# Editing a nanobody against a cyanobacterial TPR protein

Our target is a tetratricopeptide TPR_2 repeat protein from Nostocales, possibly a single domain of it: MIKYEQGDKETAIKQWQKAMKIDNKSAEPILALAVALYTKGEQQQAYQLAETALKLDKNFADTNFLKKNLWGDKIIADTQKLLSTPKMKTLLSQLR

Our starting binder is this nanobody: EVQLVESGGGLVQAGGSLRLSCVASGIDLSDNLLAWYRQPPGNERDWVATIVNRLKFYADSVKGRFTVSRDNAKNTLYLQMNSLEPEDTATYYCWDNDPDIWGQGTLVTVSS

Here is the predicted structure of the unmutated complex.
Amino acid sequence: MIKYEQGDKETAIKQWQKAMKIDNKSAEPILALAVALYTKGEQQQAYQLAETALKLDKNFADTNFLKKNLWGDKIIADTQKLLSTPKMKTLLSQLR
Amino acid sequence: EVQLVESGGGLVQAGGSLRLSCVASGIDLSDNLLAWYRQPPGNERDWVATIVNRLKFYADSVKGRFTVSRDNAKNTLYLQMNSLEPEDTATYYCWDNDPDIWGQGTLVTVSS
Repeated sequence: MIKYEQGDKETAIKQWQKAMKIDNKSAEPILALAVALYTKGEQQQAYQLAETALKLDKNFADTNFLKKNLWGDKIIADTQKLLSTPKMKTLLSQLR
Repeated sequence: EVQLVESGGGLVQAGGSLRLSCVASGIDLSDNLLAWYRQPPGNERDWVATIVNRLKFYADSVKGRFTVSRDNAKNTLYLQMNSLEPEDTATYYCWDNDPDIWGQGTLVTVSS
């Protein structure tokens, strides 16, 4: 998270890719990667990764949960942008 | 120094199959987020499929017909394309998210 808050998205992405090798069932690095891809303009990829992450753990759609998991203000704001898209709103309504 | 090279494109009849390859040099593809994109003639580049570790993601238009895979020993990304349709006609590119690099593309033409 620190590298992302400093604007170094590429280093943050590499760290999240490595975390996924250790545990490919963890929602946290998958959602973080989806958010980073979204901010780079890779919207369709971002939606699919975010869908996978939220199916593993829907709590990551909650801002307070993200704060409890020590997500920084910048990535939380970018997560809110992703989840507020029409595509993600539809998906979240279906995960009830 | 760092290069991605696609191959395996060509002319194929509707309903047919092709397997695309993307060989990397100067970089190890292990652990990387890798993707396939395609650019239909006269249109914007569209995302097709992504692989990161063991997770695979597909655009809705190709789910069930295309399969992305990786052979780490050969440092190669693959796209198996089945049940091809004329709408799949495009130049196909492989992409490595980090470093952010693209191959030069391989043309797939699907005739009716």

The site is mostly helical, and we number both chains sequentially. At the start, the binder's CDR1 reaches the target's Gln17 and Lys21. CDR2 lies against a greasy stretch that includes Met20, Ile30 and Leu49, CDR3 meets Lys14, Lys40 and Glu42, and the framework helps cover the helix bearing Gln44, Gln45 and Gln48.

Every structure and outcome here is a model's prediction, plausible but untested by experiment.

## Trial 1: Position 33

We begin in the binder's CDR1, changing leucine 33 to lysine. Computed binding drops sharply. The leucine's backbone donates or accepts a hydrogen bond with the target's Gln17, whereas the lysine variant cannot be placed reliably at all. Several target leucines lie nearby, and they are probably poor company for a charge.

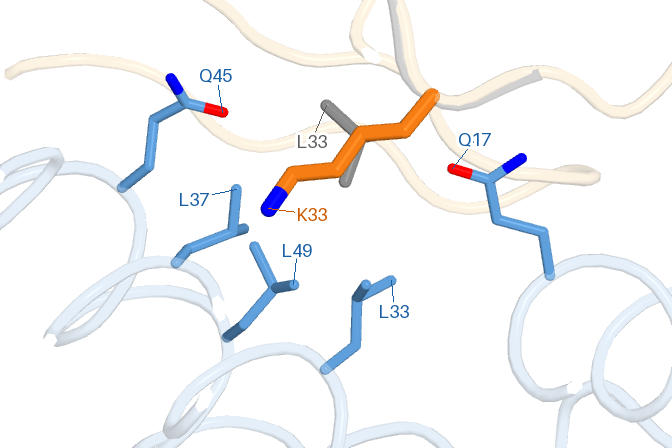
Leucine 33 to lysine, laid onto the earlier pose near the target's Gln17, Leu33 and Leu37, with the old side chain gray, the new one orange and target residues blue. Only one of the repeated predictions is pictured each time, with dashes for its possible hydrogen bonds; only those that persist from model to model count as bonds in the text.

## Trial 2: Positions 50 and 53

In CDR2, we change threonine 50 to serine and asparagine 53 to leucine. Computed binding hardly moves. Serine keeps threonine's hydrogen bond to the target's Gln45. Leucine gives up asparagine's bond to the target's Gln17 backbone, but still rests on Lys21 and adds Met20. The trade may be an even one, and we keep the starting design.

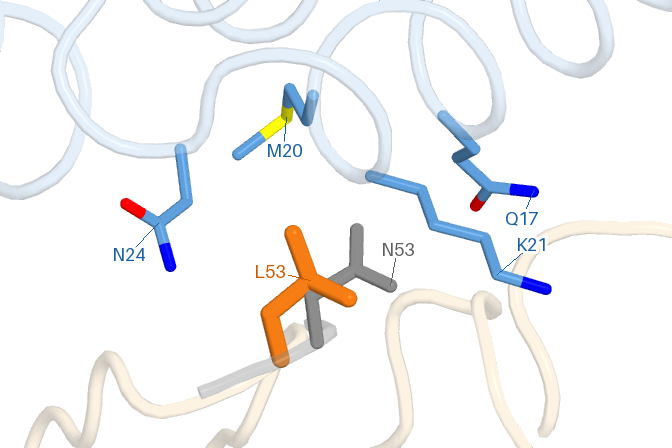
Asparagine 53 to leucine, with the target's Gln17, Met20, Lys21 and Asn24.

## Trial 3: Position 58

Changing tyrosine 58 to glutamine, also in CDR2, leaves computed binding level. Tyrosine only grazes the target's Gln48, and glutamine hydrogen-bonds to it through the backbone, which needs no particular side chain. The edit is not kept.

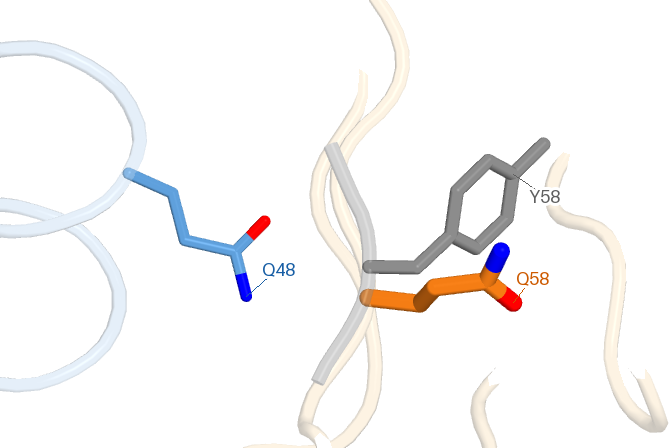
Tyrosine 58 to glutamine, beside the target's Gln48.

## Trial 4: Positions 29 and 99

Next come leucine 29 to isoleucine in CDR1 and proline 99 to glycine in CDR3. Computed binding is essentially unchanged. Neither position makes lasting contact with the target, before or after, and we leave both as they were.

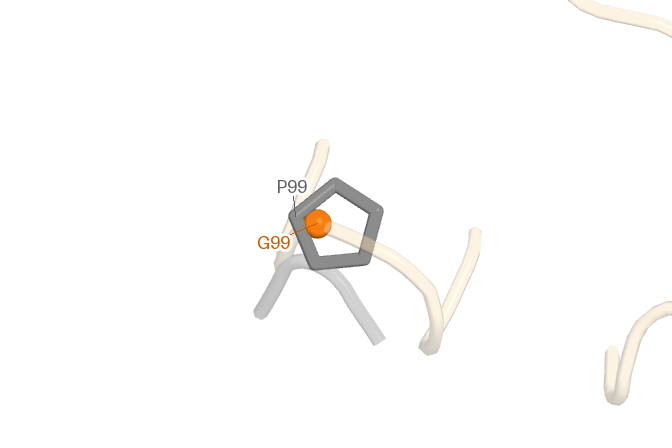
Proline 99 to glycine, with no target residue close enough to draw.

## Trial 5: Positions 33 and 98

Now we change leucine 33 to histidine and, in CDR3, aspartate 98 to lysine. Down goes computed binding, by a lot, and no dependable pose emerges. Histidine brings a polar ring toward the target's leucines, while lysine replaces a salt bridge to the target's Lys14 with a like charge. Either could be responsible.

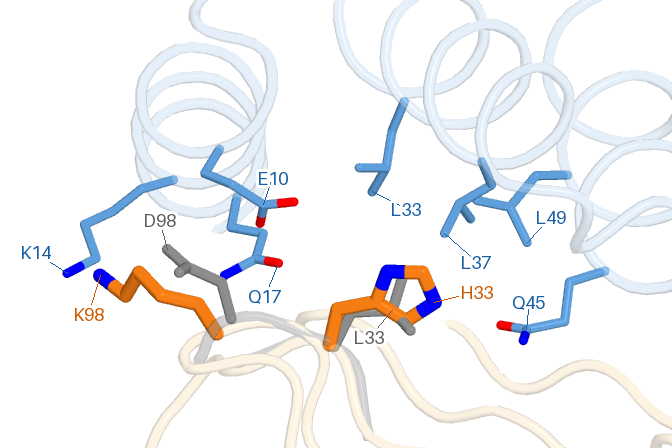
Leucine 33 to histidine and aspartate 98 to lysine, laid onto the earlier pose near the target's Glu10, Lys14, Gln17 and Leu37.

## Trial 6: Position 58

With tyrosine 58 to serine, computed binding holds steady. Like glutamine, serine makes a backbone hydrogen bond to the target's Gln48. Losing the ring has no apparent cost, which suggests that it contributes little. Tyrosine stays.

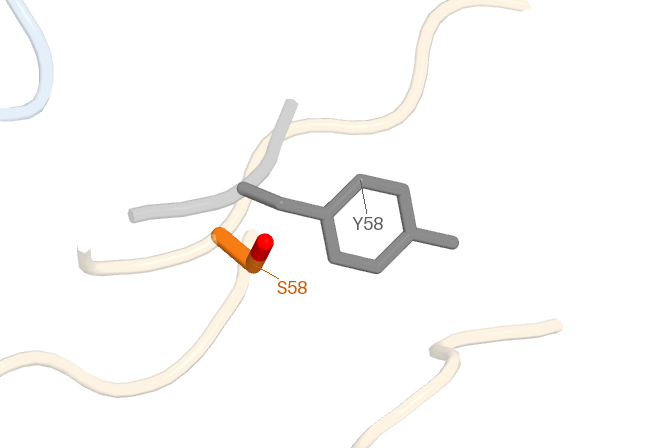
Tyrosine 58 to serine, with no target residue within drawing range.

## Trial 7: Position 33

We change leucine 33 to isoleucine, and computed binding stays about the same. The backbone hydrogen bond to the target's Gln17 gives way to packing against Gln17 and the target's own Leu33. A hydrophobic side chain of equal size seems acceptable here. The starting design remains the running best.

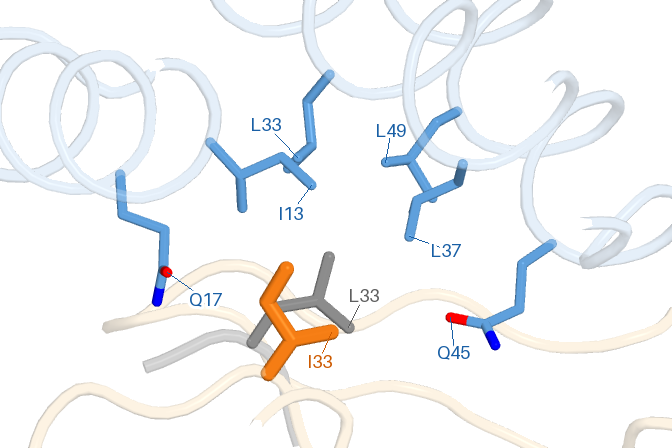
Leucine 33 to isoleucine, among the target's Gln17, Leu33 and Leu37.

## Trial 8: Positions 53 and 54

In CDR2, we change asparagine 53 to glycine and arginine 54 to serine. Computed binding goes up. Glycine surrenders asparagine's contacts with the target's Gln17 and Lys21 and only brushes Met20. Serine hydrogen-bonds to the target's Asn24, which arginine scarcely reached.

Farther off, the binder's Trp95 gains contact with the target's Leu37, and its Asn97 and Tyr58 make backbone bonds to the target's Lys40 and Gln48. Perhaps a trimmer loop lets the whole binder settle, though we cannot credit either edit alone. Both enter the running best.

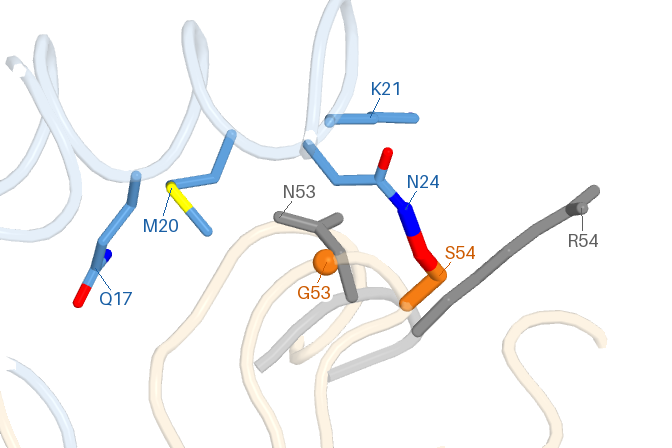
Asparagine 53 to glycine and arginine 54 to serine, near the target's Met20, Lys21 and Asn24.

## Trial 9: Position 98

Changing aspartate 98 to leucine raises computed binding. In the running best, aspartate lies against the target's Ile13 and close to the like charge of Glu10. Leucine packs against both, and Lys14 too. It probably helps by removing repulsion and covering greasy surface, since even charged residues have hydrocarbon stems. The binder's Leu33 loses its backbone bond to the target's Gln17, but we carry Leu98 forward.

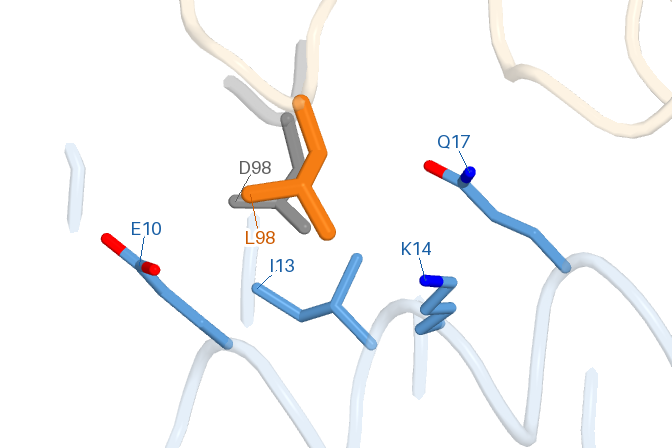
Aspartate 98 to leucine, facing the target's Glu10, Ile13 and Lys14.

## Trial 10: Position 98

What about leucine 98 to isoleucine? Computed binding shows no real change. Isoleucine covers the same target residues, Glu10, Ile13 and Lys14, so the branching seems unimportant. We stay with leucine.

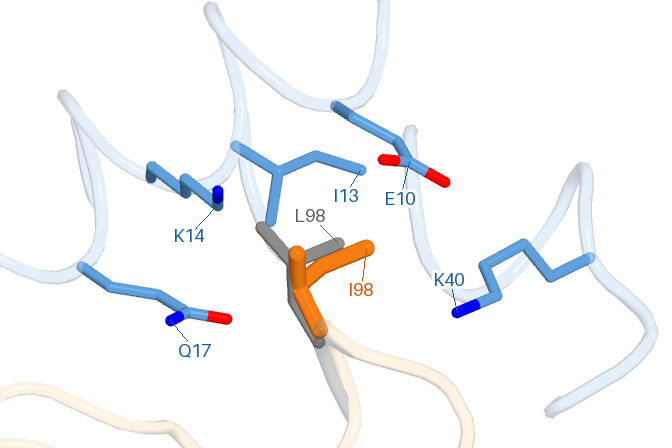
Leucine 98 to isoleucine, against the target's Glu10, Ile13 and Lys14.

## Trial 11: Positions 33 and 50

We pair leucine 33 to isoleucine with threonine 50 to tyrosine. Computed binding falls steeply, and the model finds no convincing arrangement. Isoleucine alone was harmless in an earlier design, so suspicion falls on tyrosine. Threonine and serine both hydrogen-bond to the target's Gln45, and a large ring may not fit their space.

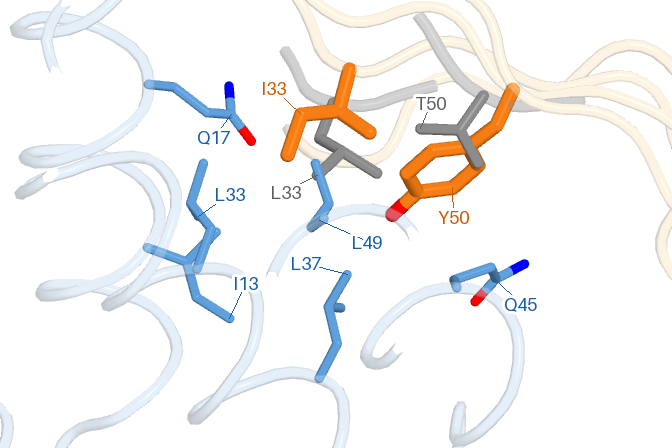
Leucine 33 to isoleucine and threonine 50 to tyrosine, with the target's Gln17, Leu37, Gln45 and Leu49.

## Trial 12: Position 58

Tyrosine 58 to phenylalanine makes no appreciable difference to computed binding. Once more, light contact with the target's Gln48 becomes a backbone hydrogen bond. The hydroxyl appears dispensable, and the running best stands.

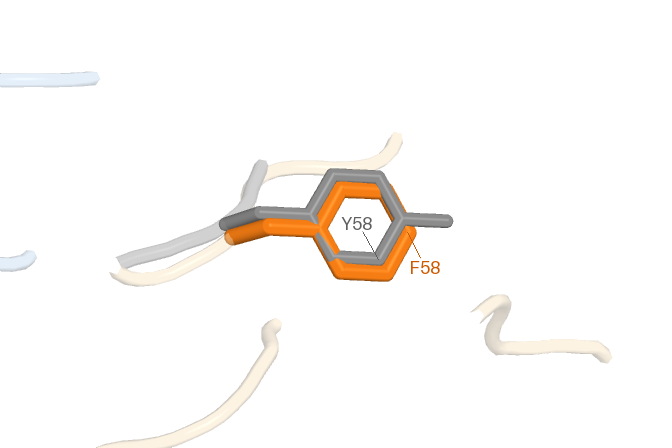
Tyrosine 58 to phenylalanine, with no target residue near enough to show.

## Trial 13: Position 54

When we change serine 54 to lysine, computed binding stays put. Lysine loses the hydrogen bond to the target's Asn24 and only skims it. We keep serine, but that bond alone is unlikely to explain the gain in trial 8.

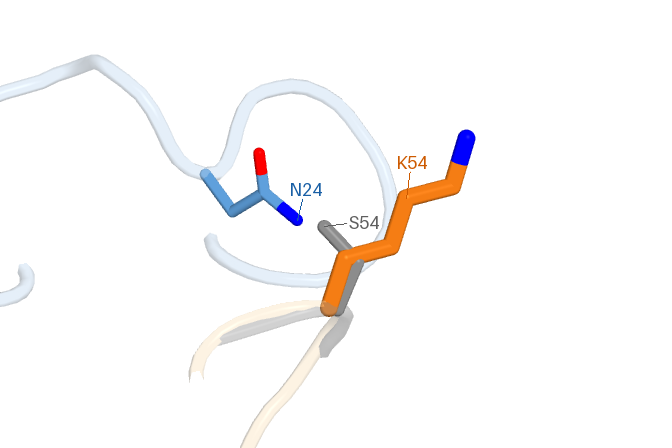
Serine 54 to lysine, beside the target's Asn24.

## Trial 14: Positions 33 and 98

We combine leucine 33 to isoleucine with leucine 98 to aspartate. The result is a large drop in computed binding. Isoleucine packs on the target's Gln17 and Leu33, as in trial 7. Aspartate forms a salt bridge with the target's Lys14, but sits near Glu10 again and leaves Ile13. The binder's Trp95 and Asn97 also lose contacts. Trial 9 makes aspartate the likelier cause, although isoleucine may add to the loss.

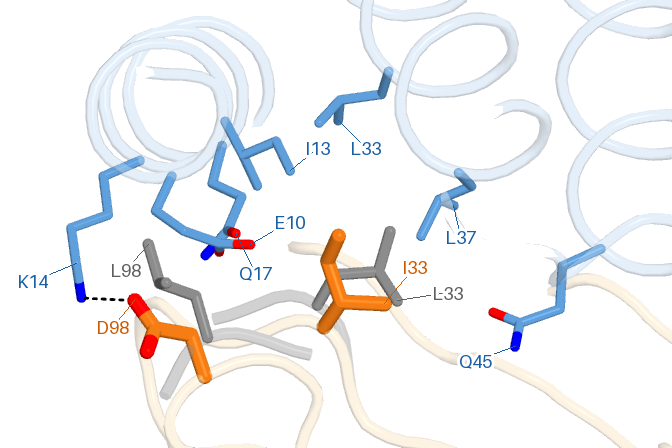
Leucine 33 to isoleucine and leucine 98 to aspartate, with the target's Glu10, Ile13, Lys14, Gln17 and Leu33.

## Trial 15: Position 32

In CDR1, asparagine 32 to tyrosine lowers computed binding. Both residues make only slight contact with the target's Gln17, so the contacts do not explain the result. Asparagine stays.

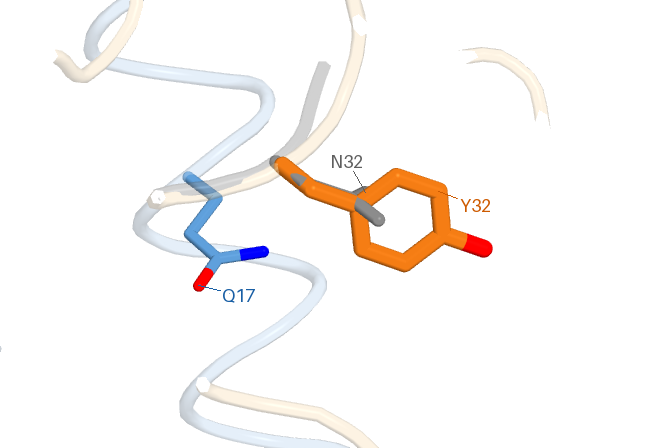
Asparagine 32 to tyrosine, near the target's Gln17.

## Trial 16: Positions 35 and 55

Now we change alanine 35 to isoleucine in CDR1 and leucine 55 to histidine in CDR2. Computed binding goes down. Isoleucine presses on the target's Gln45, which alanine hardly met. Histidine keeps leucine's contacts with the target's Met20 and Ile30, and hydrogen-bonds to the Asn24 backbone. Meanwhile, the binder's Trp95 comes away from the target's Leu37 and Glu42. Added bulk may be shifting the binder, but we cannot separate the edits, and keep neither.

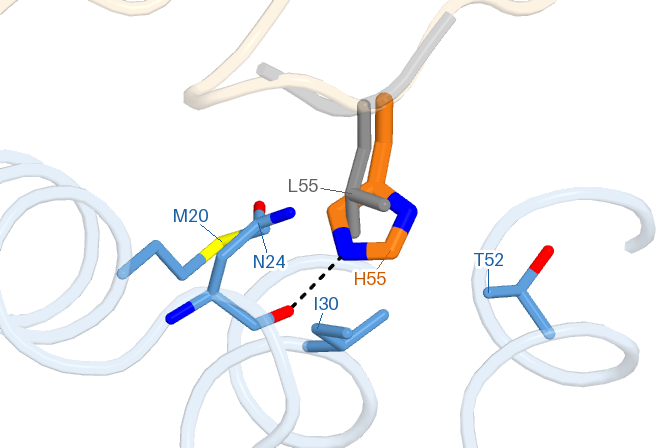
Leucine 55 to histidine, with the target's Met20, Asn24 and Ile30.

## Trial 17: Positions 97 and 99

In CDR3, we change asparagine 97 to phenylalanine and proline 99 to asparagine. Computed binding rises. Position 97 trades hydrogen bonds with the target's Gln17 and Lys40 for packing against Ile13, Ala36, Leu37 and Lys40, a largely hydrophobic patch that should suit a ring. The binder's Asn32 and the backbone of its Leu33 now bond to the target's Gln17.

Position 99 still makes no lasting contact, but removing proline could reshape the loop, so the gain belongs to the pair. Both join the running best.

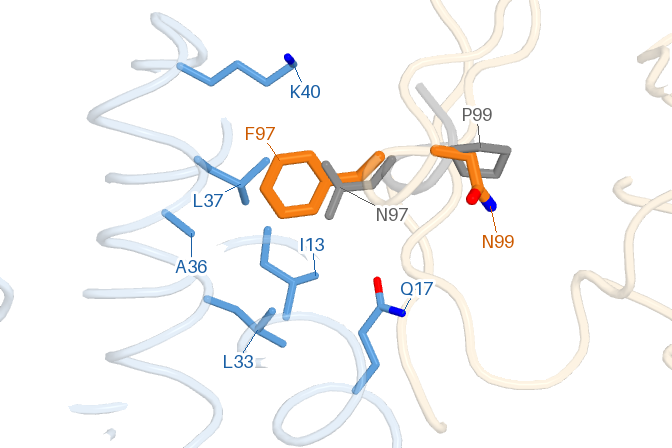
Asparagine 97 to phenylalanine and proline 99 to asparagine, with the target's Ile13, Ala36, Leu37 and Lys40.

## Trial 18: Positions 33 and 98

We change leucine 33 to phenylalanine and leucine 98 to tryptophan. Computed binding goes down heavily. Phenylalanine touches the target's Gln17 and Leu37 but loses the backbone bond. Tryptophan leaves the target's Glu10 and Ile13, lying on Lys14 and Gln17 instead. The binder's Trp95 also loses the target's Leu37 and Lys40. One or both rings may be too large, and neither is kept.

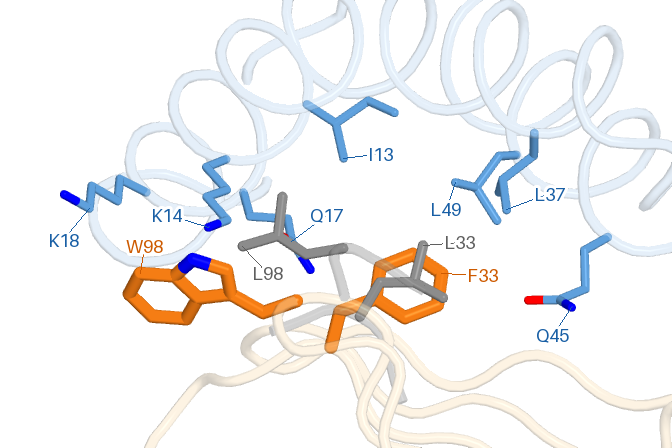
Leucine 33 to phenylalanine and leucine 98 to tryptophan, near the target's Lys14, Gln17 and Leu37.

## What this target wants

The best design overall comes from trial 17 and carries Gly53, Ser54, Phe97, Leu98 and Asn99. Its computed binding is far above the start's, with moderate confidence in the predicted interface.

Here is its sequence: EVQLVESGGGLVQAGGSLRLSCVASGIDLSDNLLAWYRQPPGNERDWVATIVGSLKFYADSVKGRFTVSRDNAKNTLYLQMNSLEPEDTATYYCWDFLNDIWGQGTLVTVSS

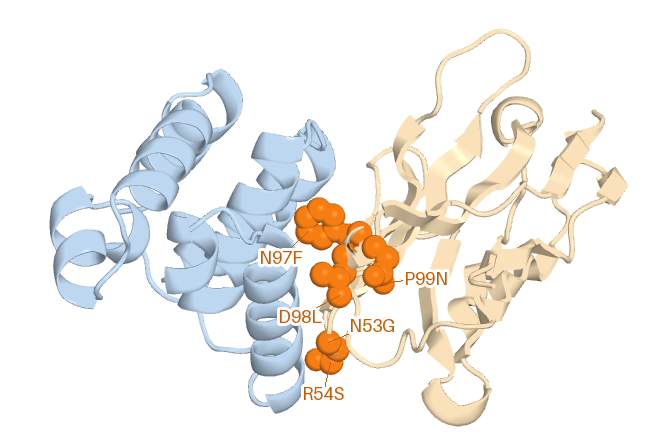
The final complex, with the target pale blue, the binder pale orange and side chains that differ from the start as orange spheres.

The predictions favor a hydrophobic CDR3. Leucine or isoleucine at binder position 98 covers the target's Glu10, Ile13 and Lys14, while the binder's Phe97, introduced alongside Asn99, joins Trp95 over the target's Leu37 and Lys40. They also favor leucine or isoleucine at binder position 33, a small hydroxyl residue at 50 facing the target's Gln45, and glycine at 53 paired with serine or lysine at 54. Binder position 58 tolerates every replacement tried.

The binder's Tyr37, Trp47, Val52 and Phe57 pack or hydrogen-bond against the target throughout the comparison of start and finish, and its Asp31 pairs with the target's Lys21, though none of these is tested by an edit.

The predictions argue against lysine at binder position 33, tyrosine at 32, and aspartate at 98, where the target's Glu10 is close by. With less certainty, because the edits come in pairs, they also discourage rings at 33, 50 and 98, and isoleucine at 35 together with histidine at 55.